KhpA is a small bacterial RNA-binding protein. The site considered here combines a helical face with an adjoining strand and nearby loops, and the binder is a nanobody.

Target sequence: MPELVRTIVQALADQPDAVAVTELDRGRMKVIQLKVSSEDLGRVIGRDGRVANAIRALLDAAPGHDRWKLEIVD

Starting nanobody: QVQLQESGGGLVQAGGSLRLSCAASGRTFDIQLMGWFRQAPGKEREFVATIILDGGSTYYTDSVKGRFTISRDNAKNTVYLQMNSLKPDDTAVYYCAALDFFYSPVYLAEYYQYWGQGTQVTVSS

Computed backbone of the complex, before any changes:
Amino acid sequence: MPELVRTIVQALADQPDAVAVTELDRGRMKVIQLKVSSEDLGRVIGRDGRVANAIRALLDAAPGHDRWKLEIVD
Amino acid sequence: QVQLQESGGGLVQAGGSLRLSCAASGRTFDIQLMGWFRQAPGKEREFVATIILDGGSTYYTDSVKGRFTISRDNAKNTVYLQMNSLKPDDTAVYYCAALDFFYSPVYLAEYYQYWGQGTQVTVSS
């Protein structure tokens, strides 16, 4: 899932080289920590969180047993 | 799929206290942030306070620090805003908001996914 999220976010970003994706394991769930440039936050989150919500929905549909959380930082 | 319901607003004299509650229902186990925004007549909605549900970290706008306290009930999907030493400038509709992902910085209202209907707080002089 982290590489899929990286690919999606890099396609949205004006500064794709600034995109960093880190996986953290917090026991019952895994966390995708997504770092983007401050200029790209609006593109990645979307109005009312619509883009981030779509990424979140993709993670919910992920095959396997993992449960994913999304964190977005600048 | 998440519904937020505020309660606890009302009319209070300056210097008084109120406690707001926000109950979340629906698909709540994924919620990562809950917080409060307020909107006074003729002004933009402004950040008041947010709590990160995992770990309990809190954030406040400067004008309420030391007077307002955000807290949560771990057994319920409910957050509270204790408002002490209220001033007429605190008069506003207070809105509960939530995210099912962590977002930094937490004070930008335009990115919050779920909103309550608001509860009026009026502070008389």

Nothing here is measured in a laboratory: every structure and every outcome is a computed prediction. Residues are numbered sequentially along each chain, without an antibody numbering scheme. Edits are always to the nanobody, and each variant is compared with the parent sequence, the best design up to that point.

## Variant 1

Phe29Gly in CDR1 accompanies Ser104Ala, Tyr111Phe and Tyr112Trp in CDR3. Phe29 rests against target Arg67, Ser104 pairs with the backbone of target Ile72, Tyr111 covers target Gly42, Ile45 and Gly46, and Tyr112 grazes target Asp48.

With these edits, predicted binding appears diminished. The variant has no reliable pose, and the loss cannot be assigned to one edit.

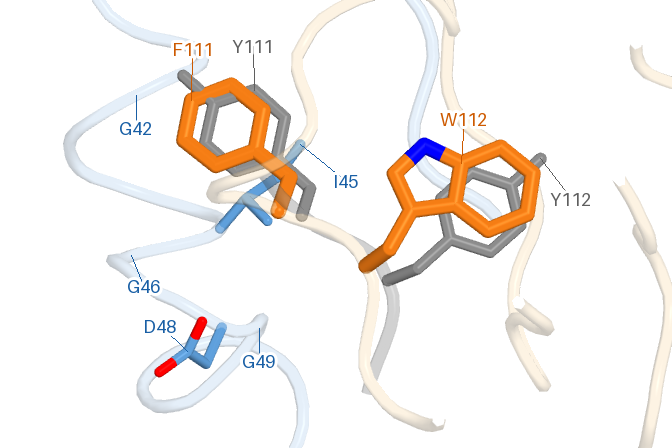
Tyr111Phe and Tyr112Trp near target Gly42, Ile45 and Asp48, with old side chains gray, new ones orange and target residues blue. Dashes in these pictures mark polar contacts in a single prediction; the text goes by what most predictions agree on, which may be fewer bonds.

## Variant 2

Pro105Arg replaces a CDR3 proline that only brushes target Asp74.

The variant is predicted to perform like the parent sequence, which stays. Arginine could pair with the aspartate, but the pose is too uncertain to show whether it does.

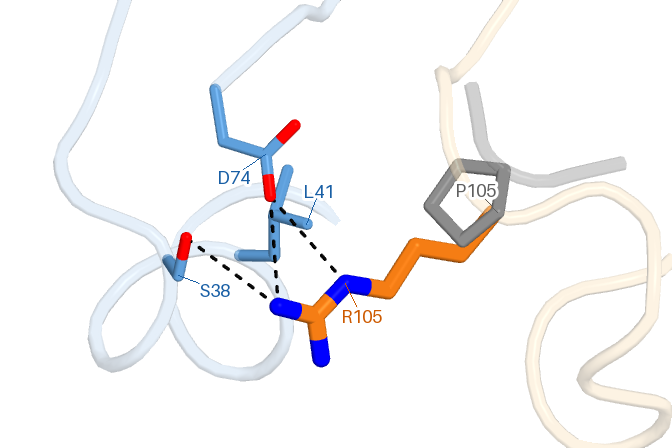
Pro105Arg beside target Ser38, Leu41 and Asp74.

## Variant 3

Phe101Gln exchanges a CDR3 ring that lies between helix and strand, against target Ala52, Leu70 and Ile72.

Relative to the parent sequence, predicted binding deteriorates. No dependable pose emerges, but a polar amide is probably a poor substitute for a ring among these nonpolar side chains.

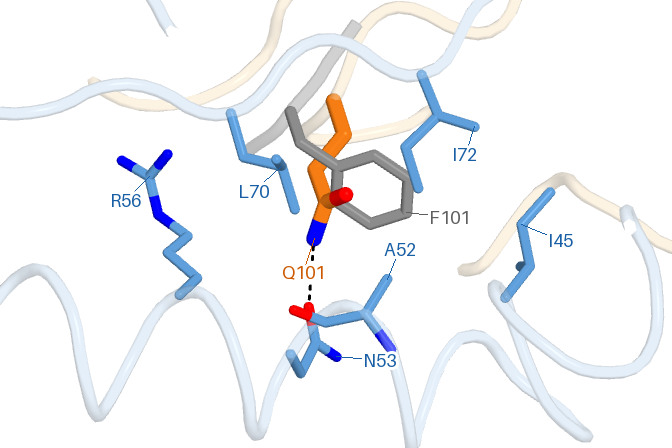
Phe101Gln among target Ile45, Ala52, Leu70 and Ile72.

## Variant 4

Gln32Val, Asp100Gln and Pro105Arg enter together. Gln32, in CDR1, leans on target Lys69 and hydrogen-bonds to the backbone of target Leu70. In CDR3, Asp100 barely reaches target Asn53 and Arg56, and Pro105 skims target Asp74.

The combination raises predicted affinity and becomes the parent sequence. Val32 keeps only the Lys69 contact. Gln100 lies against Arg56 and hydrogen-bonds to it, while Arg105 packs against target Leu41 and forms a salt bridge with Asp74. The longer reach of Gln100 and Arg105 may explain the gain, although Pro105Arg alone makes no evident difference.

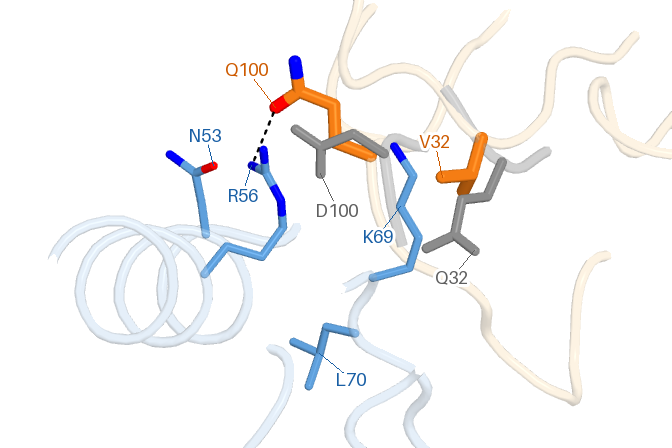
Asp100Gln and Gln32Val with target Asn53, Arg56, Lys69 and Leu70.

## Variant 5

Gln100Asn shortens the side chain bonded to target Arg56. Phe102Tyr adds a hydroxyl to a CDR3 residue that touches target Met29, Lys69 and Glu71 and pairs with the backbone of target Leu70 and Ile72.

In their presence, modelled binding appears weaker, and the pose is unresolved. Asparagine may fall short of Arg56, but this variant does not separate the edits.

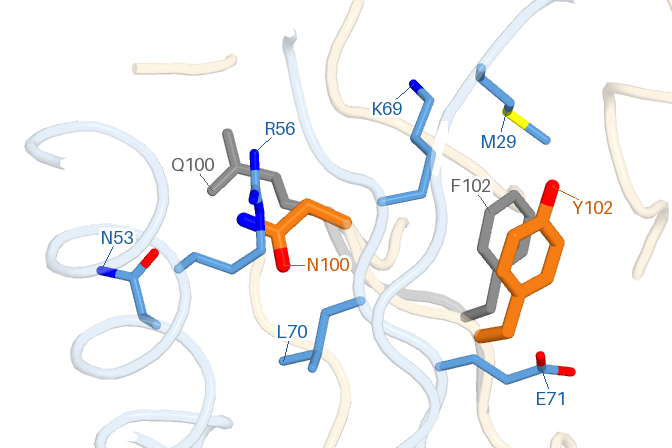
Phe102Tyr and Gln100Asn near target Arg56, Lys69 and Glu71.

## Variant 6

Asp54Ser removes a CDR2 carboxylate that forms a salt bridge with target Arg28. Phe102His places a smaller, more polar ring over the target strand at Lys69 and Glu71.

The variant is predicted to underperform the parent sequence by a wide margin. Without a trustworthy pose, lost charge pairing and poorer strand coverage both remain possible causes.

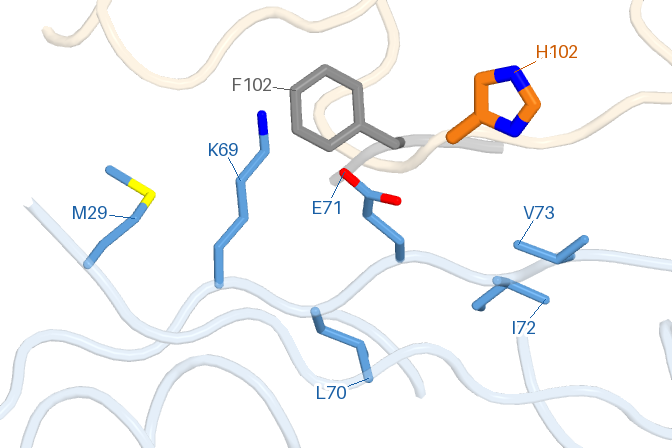
Phe102His along the target strand from Lys69 to Val73.

## Variant 7

Phe101His, Ser104Thr, Tyr111Gly and Tyr112Asp all fall in CDR3. Phe101 nestles among target Ile45, Gly49, Ala52, Leu70 and Ile72, and Tyr111 covers target Gly42 and Ile45. Ser104 lightly meets the end of the target strand, and Tyr112 target Asp48.

Predicted binding deteriorates sharply, and the nanobody cannot be placed with confidence. Stripping nonpolar surface from both sides of Ile45 is a plausible cause, as is setting a carboxylate near Asp48.

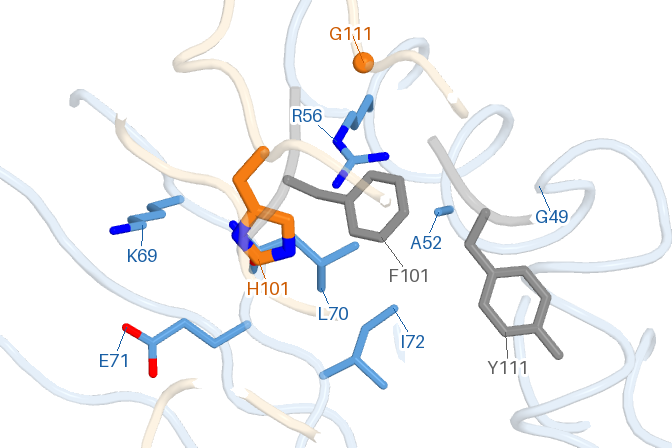
Phe101His and Tyr111Gly with target Gly49, Ala52, Leu70 and Ile72.

## Variant 8

Tyr103Ile replaces a CDR3 aromatic residue that sits against target Ile45.

This edit greatly raises predicted affinity and is carried forward. Ile103 touches the same Ile45. Elsewhere, binder Tyr111 gains a hydrogen bond to the backbone of target Gly42, and binder Asp30 no longer lies close to the like charge of target Asp60. A compact, branched side chain probably fits this nonpolar spot better and lets the surrounding loop settle.

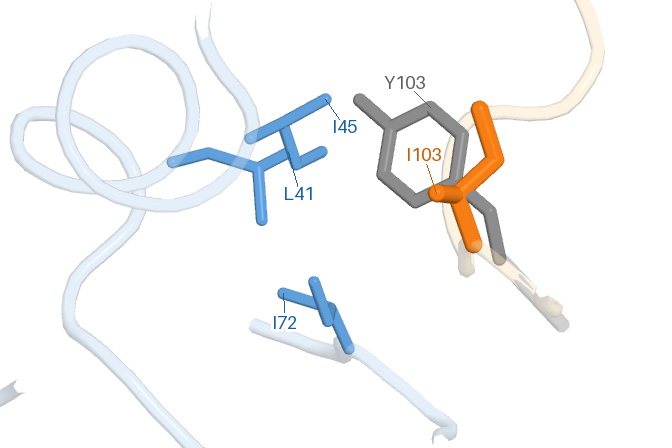
Tyr103Ile beside target Leu41, Ile45 and Ile72.

## Variant 9

Phe29Leu and Asp30Tyr in CDR1 join Tyr112Pro in CDR3. Asp30 forms a salt bridge with target Arg56, whereas Phe29 and Tyr112 make glancing contact with target Arg67 and Asp48, respectively.

With these edits, predicted binding appears much diminished, and no firm pose is found. Tyrosine cannot keep the salt bridge, and proline may distort CDR3; either could be responsible.

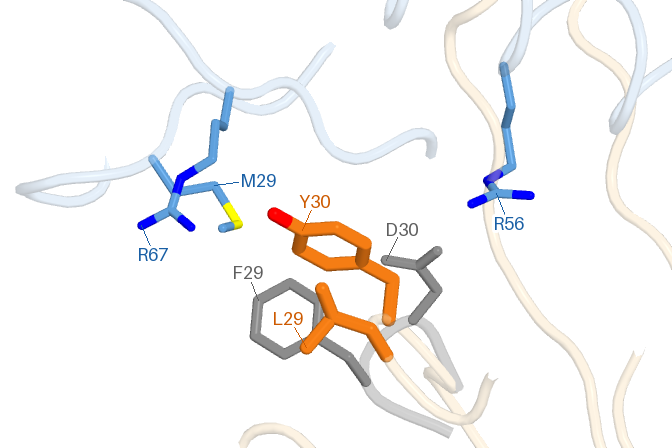
Asp30Tyr and Phe29Leu, laid onto the parent sequence's pose, near target Met29, Arg56 and Arg67.

## Variant 10

Ser104Asn alters a residue that pairs with the backbone of target Ile72, touches target Val73 and hydrogen-bonds to both backbone and side chain of target Asp74.

In the prediction, the variant matches the parent sequence and is not adopted. Asn104 keeps the Val73 contact and a bond to Asp74, but the bonds to the target backbone drop out, as does one from binder Arg105 to target Ser38. Either small polar residue seems acceptable here.

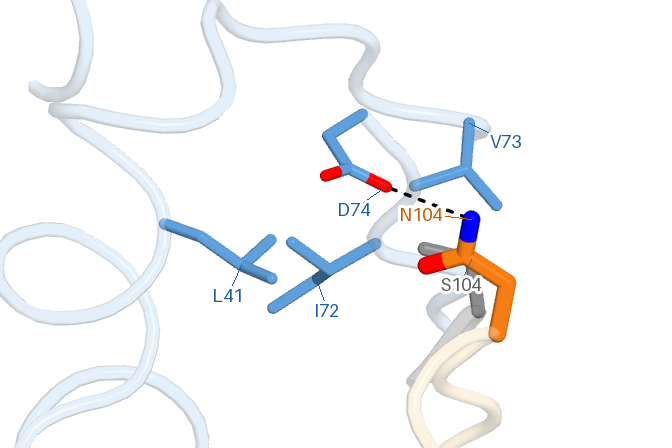
Ser104Asn with target Ile72, Val73 and Asp74.

## Variant 11

Val32Gln, Ile103Phe and Tyr111Trp each enlarge a side chain. Val32 grazes target Lys69, and Ile103 meets target Ile45. Tyr111 covers target Gly42 and Ile45 and hydrogen-bonds to the backbone of target Gly42 and Gly49.

Modelled binding falls far below that of the parent sequence. Gln32 rests on Lys69 and Phe103 spreads onto target Leu41 and Ile72, but Trp111 loses the hydrogen bonds. Binder Glu110 also loses its backbone bond to target Asp48, and binder Asp30 again approaches target Asp60. The larger rings may prop CDR3 away from the surface, consistent with the preference for isoleucine over tyrosine at 103.

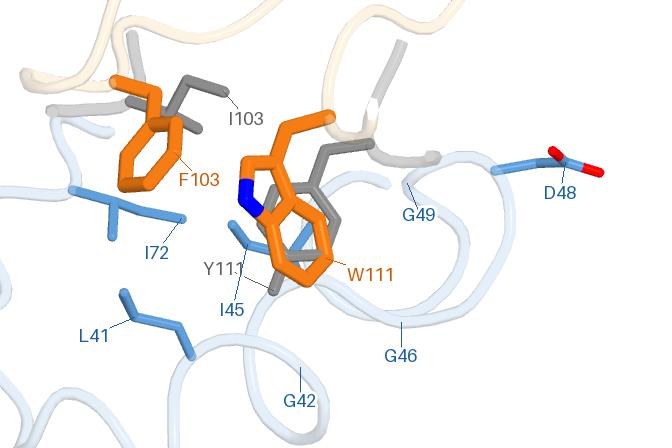
Tyr111Trp and Ile103Phe around target Leu41, Gly42, Ile45 and Gly49.

## Variant 12

Val32Gln, Gln100Asp and Arg105Pro restore the starting residues at these positions. Val32 is marginally in touch with target Lys69, Gln100 bonds to target Arg56, and Arg105 engages target Ser38, Leu41 and Asp74.

The reversal lowers predicted affinity. Gln32 regains its bond to target Leu70, but Asp100 scarcely touches Arg56 and Pro105 retains only Leu41. Binder Phe101 also loses contact with target Arg56 and Ile72. As a group, the edits of variant 4 appear to remain useful alongside Ile103.

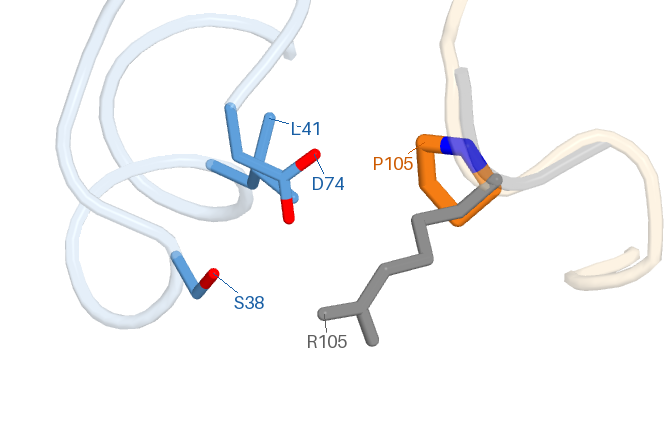
Arg105Pro beside target Ser38, Leu41 and Asp74.

## Variant 13

Phe102Tyr is now tested alone. Phe102 pairs with the backbone of target Leu70 and Ile72 and lies over target Glu71 and Val73.

Predicted binding appears unaffected, so the parent sequence stands. Tyr102 makes the same contacts, suggesting that the hydroxyl is simply tolerated. This points to Gln100Asn as the likelier liability in variant 5, although the background differs.

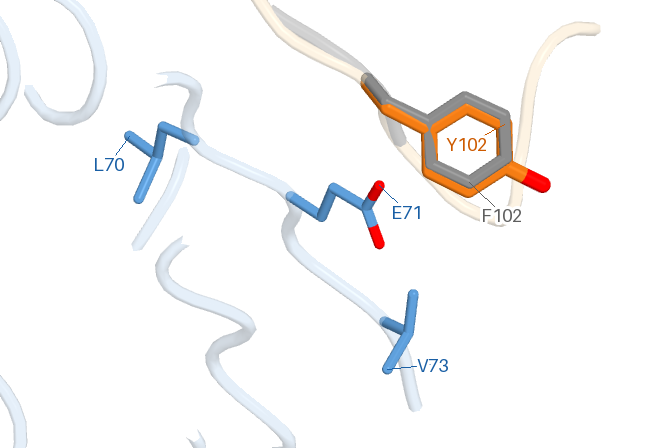
Phe102Tyr over target Leu70, Glu71 and Val73.

## Variant 14

Val32Tyr, Phe102Asp and Arg105Phe are combined. Val32 brushes target Lys69, Phe102 covers target Glu71 and Val73, and Arg105 holds the salt bridge with target Asp74.

The variant is expected to perform far worse than the parent sequence, and its pose is uncertain. Asp102 would bring a negative charge near Glu71, and Phe105 cannot form a salt bridge, but their shares of the loss are unknown.

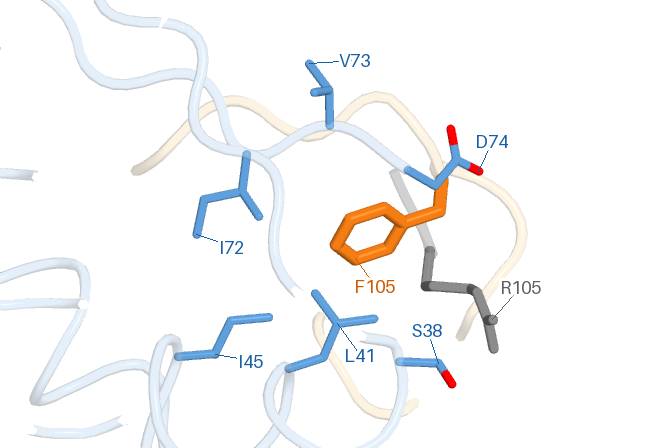
Arg105Phe near target Ser38, Leu41 and Asp74.

## Variant 15

Phe29Gly removes a ring that hardly touches target Arg67. Tyr111Phe takes the hydroxyl from a residue that covers target Gly42 and Ile45 and bonds to the backbone of target Gly42 and Gly49.

Predicted binding improves, and both edits pass into the parent sequence. Gly29 has no persistent target contact. Phe111 gives up the Gly42 bond, keeps the Gly49 bond and extends to target Leu41, so a purely nonpolar ring may suit this patch. Both edits also occur in variant 1, whose loss presumably reflects its other edits or its different background.

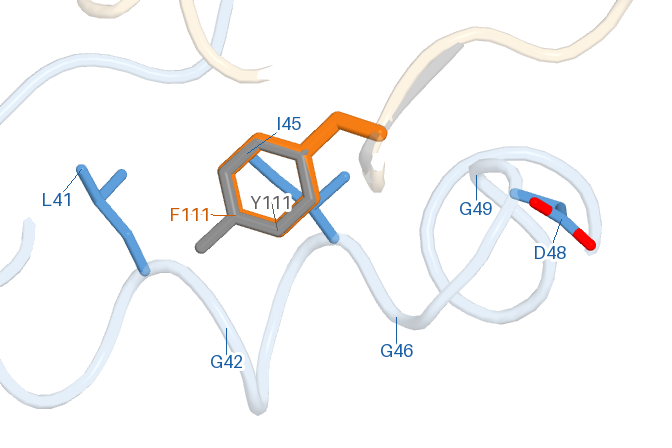
Tyr111Phe against target Leu41, Gly42, Ile45 and Gly49.

## Variant 16

Ser104Asn and Arg105His change neighboring residues. Ser104 bonds to target Ile72 and Asp74, while Arg105 reaches target Ser38, Leu41 and Asp74.

The pair sharply lowers predicted affinity. Both new residues hydrogen-bond to Asp74, but the salt bridge and the bonds to Ile72 and Ser38 disappear, along with the bond from binder Phe111 to target Gly49. Since Ser104Asn alone is neutral in variant 10, the shorter, mostly uncharged histidine is the stronger suspect. Charge may not be the whole reason, because proline and arginine perform alike in the starting background.

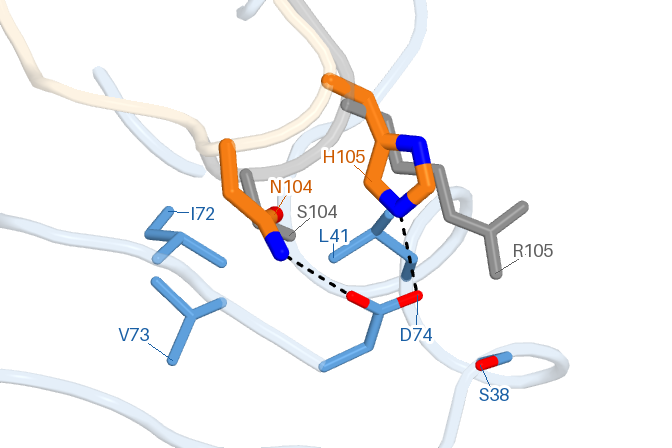
Ser104Asn and Arg105His with target Leu41, Ile72 and Asp74.

## Variant 17

Ile52Asn in CDR2 joins Phe102Tyr, Ser104Asn and Tyr107Glu in CDR3. Binder Ile52 and Tyr107 have no lasting contact with the target, while Phe102 and Ser104 run along its strand from Leu70 to Asp74.

With these edits, predicted binding appears enhanced, and the variant is kept. Tyr102 and Asn104 preserve their predecessors' contacts, and Asn52 and Glu107 stay off the target. Binder Arg105 packs against Asp74 but releases target Ser38. The contacts do not explain the gain.

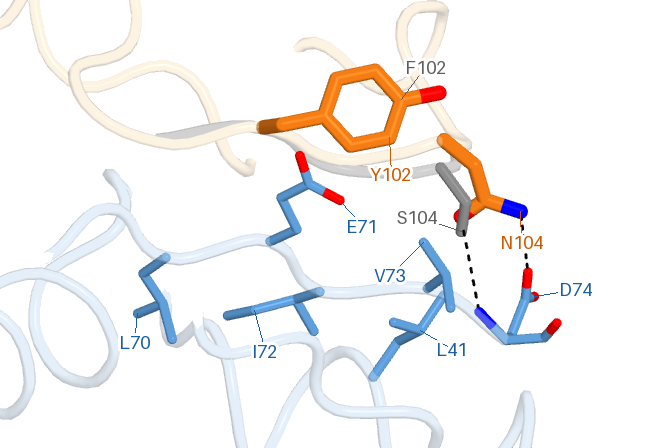
Phe102Tyr and Ser104Asn along target Leu70, Glu71, Ile72, Val73 and Asp74.

## The final design and its target

Variant 17 is the best design overall, with a confidently modelled interface and predicted binding far better than at the start. It carries Phe29Gly, Gln32Val, Ile52Asn, Asp100Gln, Phe102Tyr, Tyr103Ile, Ser104Asn, Pro105Arg, Tyr107Glu and Tyr111Phe.

Final sequence: QVQLQESGGGLVQAGGSLRLSCAASGRTGDIVLMGWFRQAPGKEREFVATINLDGGSTYYTDSVKGRFTISRDNAKNTVYLQMNSLKPDDTAVYYCAALQFYINRVELAEFYQYWGQGTQVTVSS

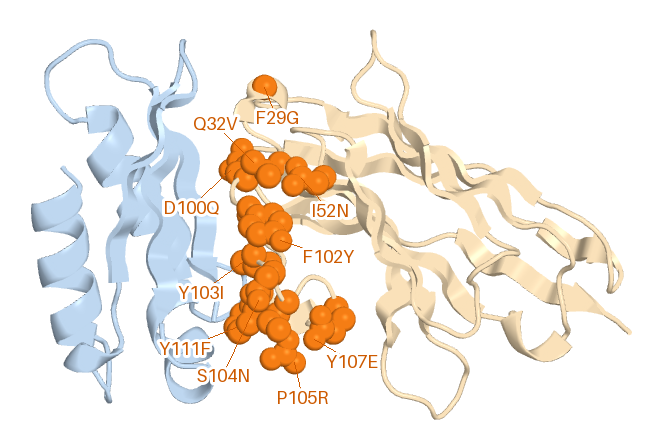
The whole final complex, with the target pale blue, the binder pale orange and side chains that differ from the start as orange spheres.

The predictions favor a CDR3 that pairs with the target strand and covers the nonpolar surface around target Ile45. That surface takes phenylalanine at binder position 101, compact isoleucine at 103 and, on less direct evidence, phenylalanine at 111. Along the strand, phenylalanine or tyrosine serves at 102, and serine or asparagine at 104.

Polar partners complete the modelled interface. Binder Gln100 and Asp30 engage target Arg56, binder Arg105 pairs with target Asp74, and binder Asp54 with target Lys69. Binder Glu110 and Gln113 hydrogen-bond to target Asp48 and Asn53, respectively.

The predictions argue most directly against glutamine at 101 and tyrosine at 103. With less certainty, because these edits come in groups, they also discourage shortening Gln100, putting histidine or aspartate at 102, enlarging the ring at 111, and giving up the salt bridges of Asp30 and Arg105.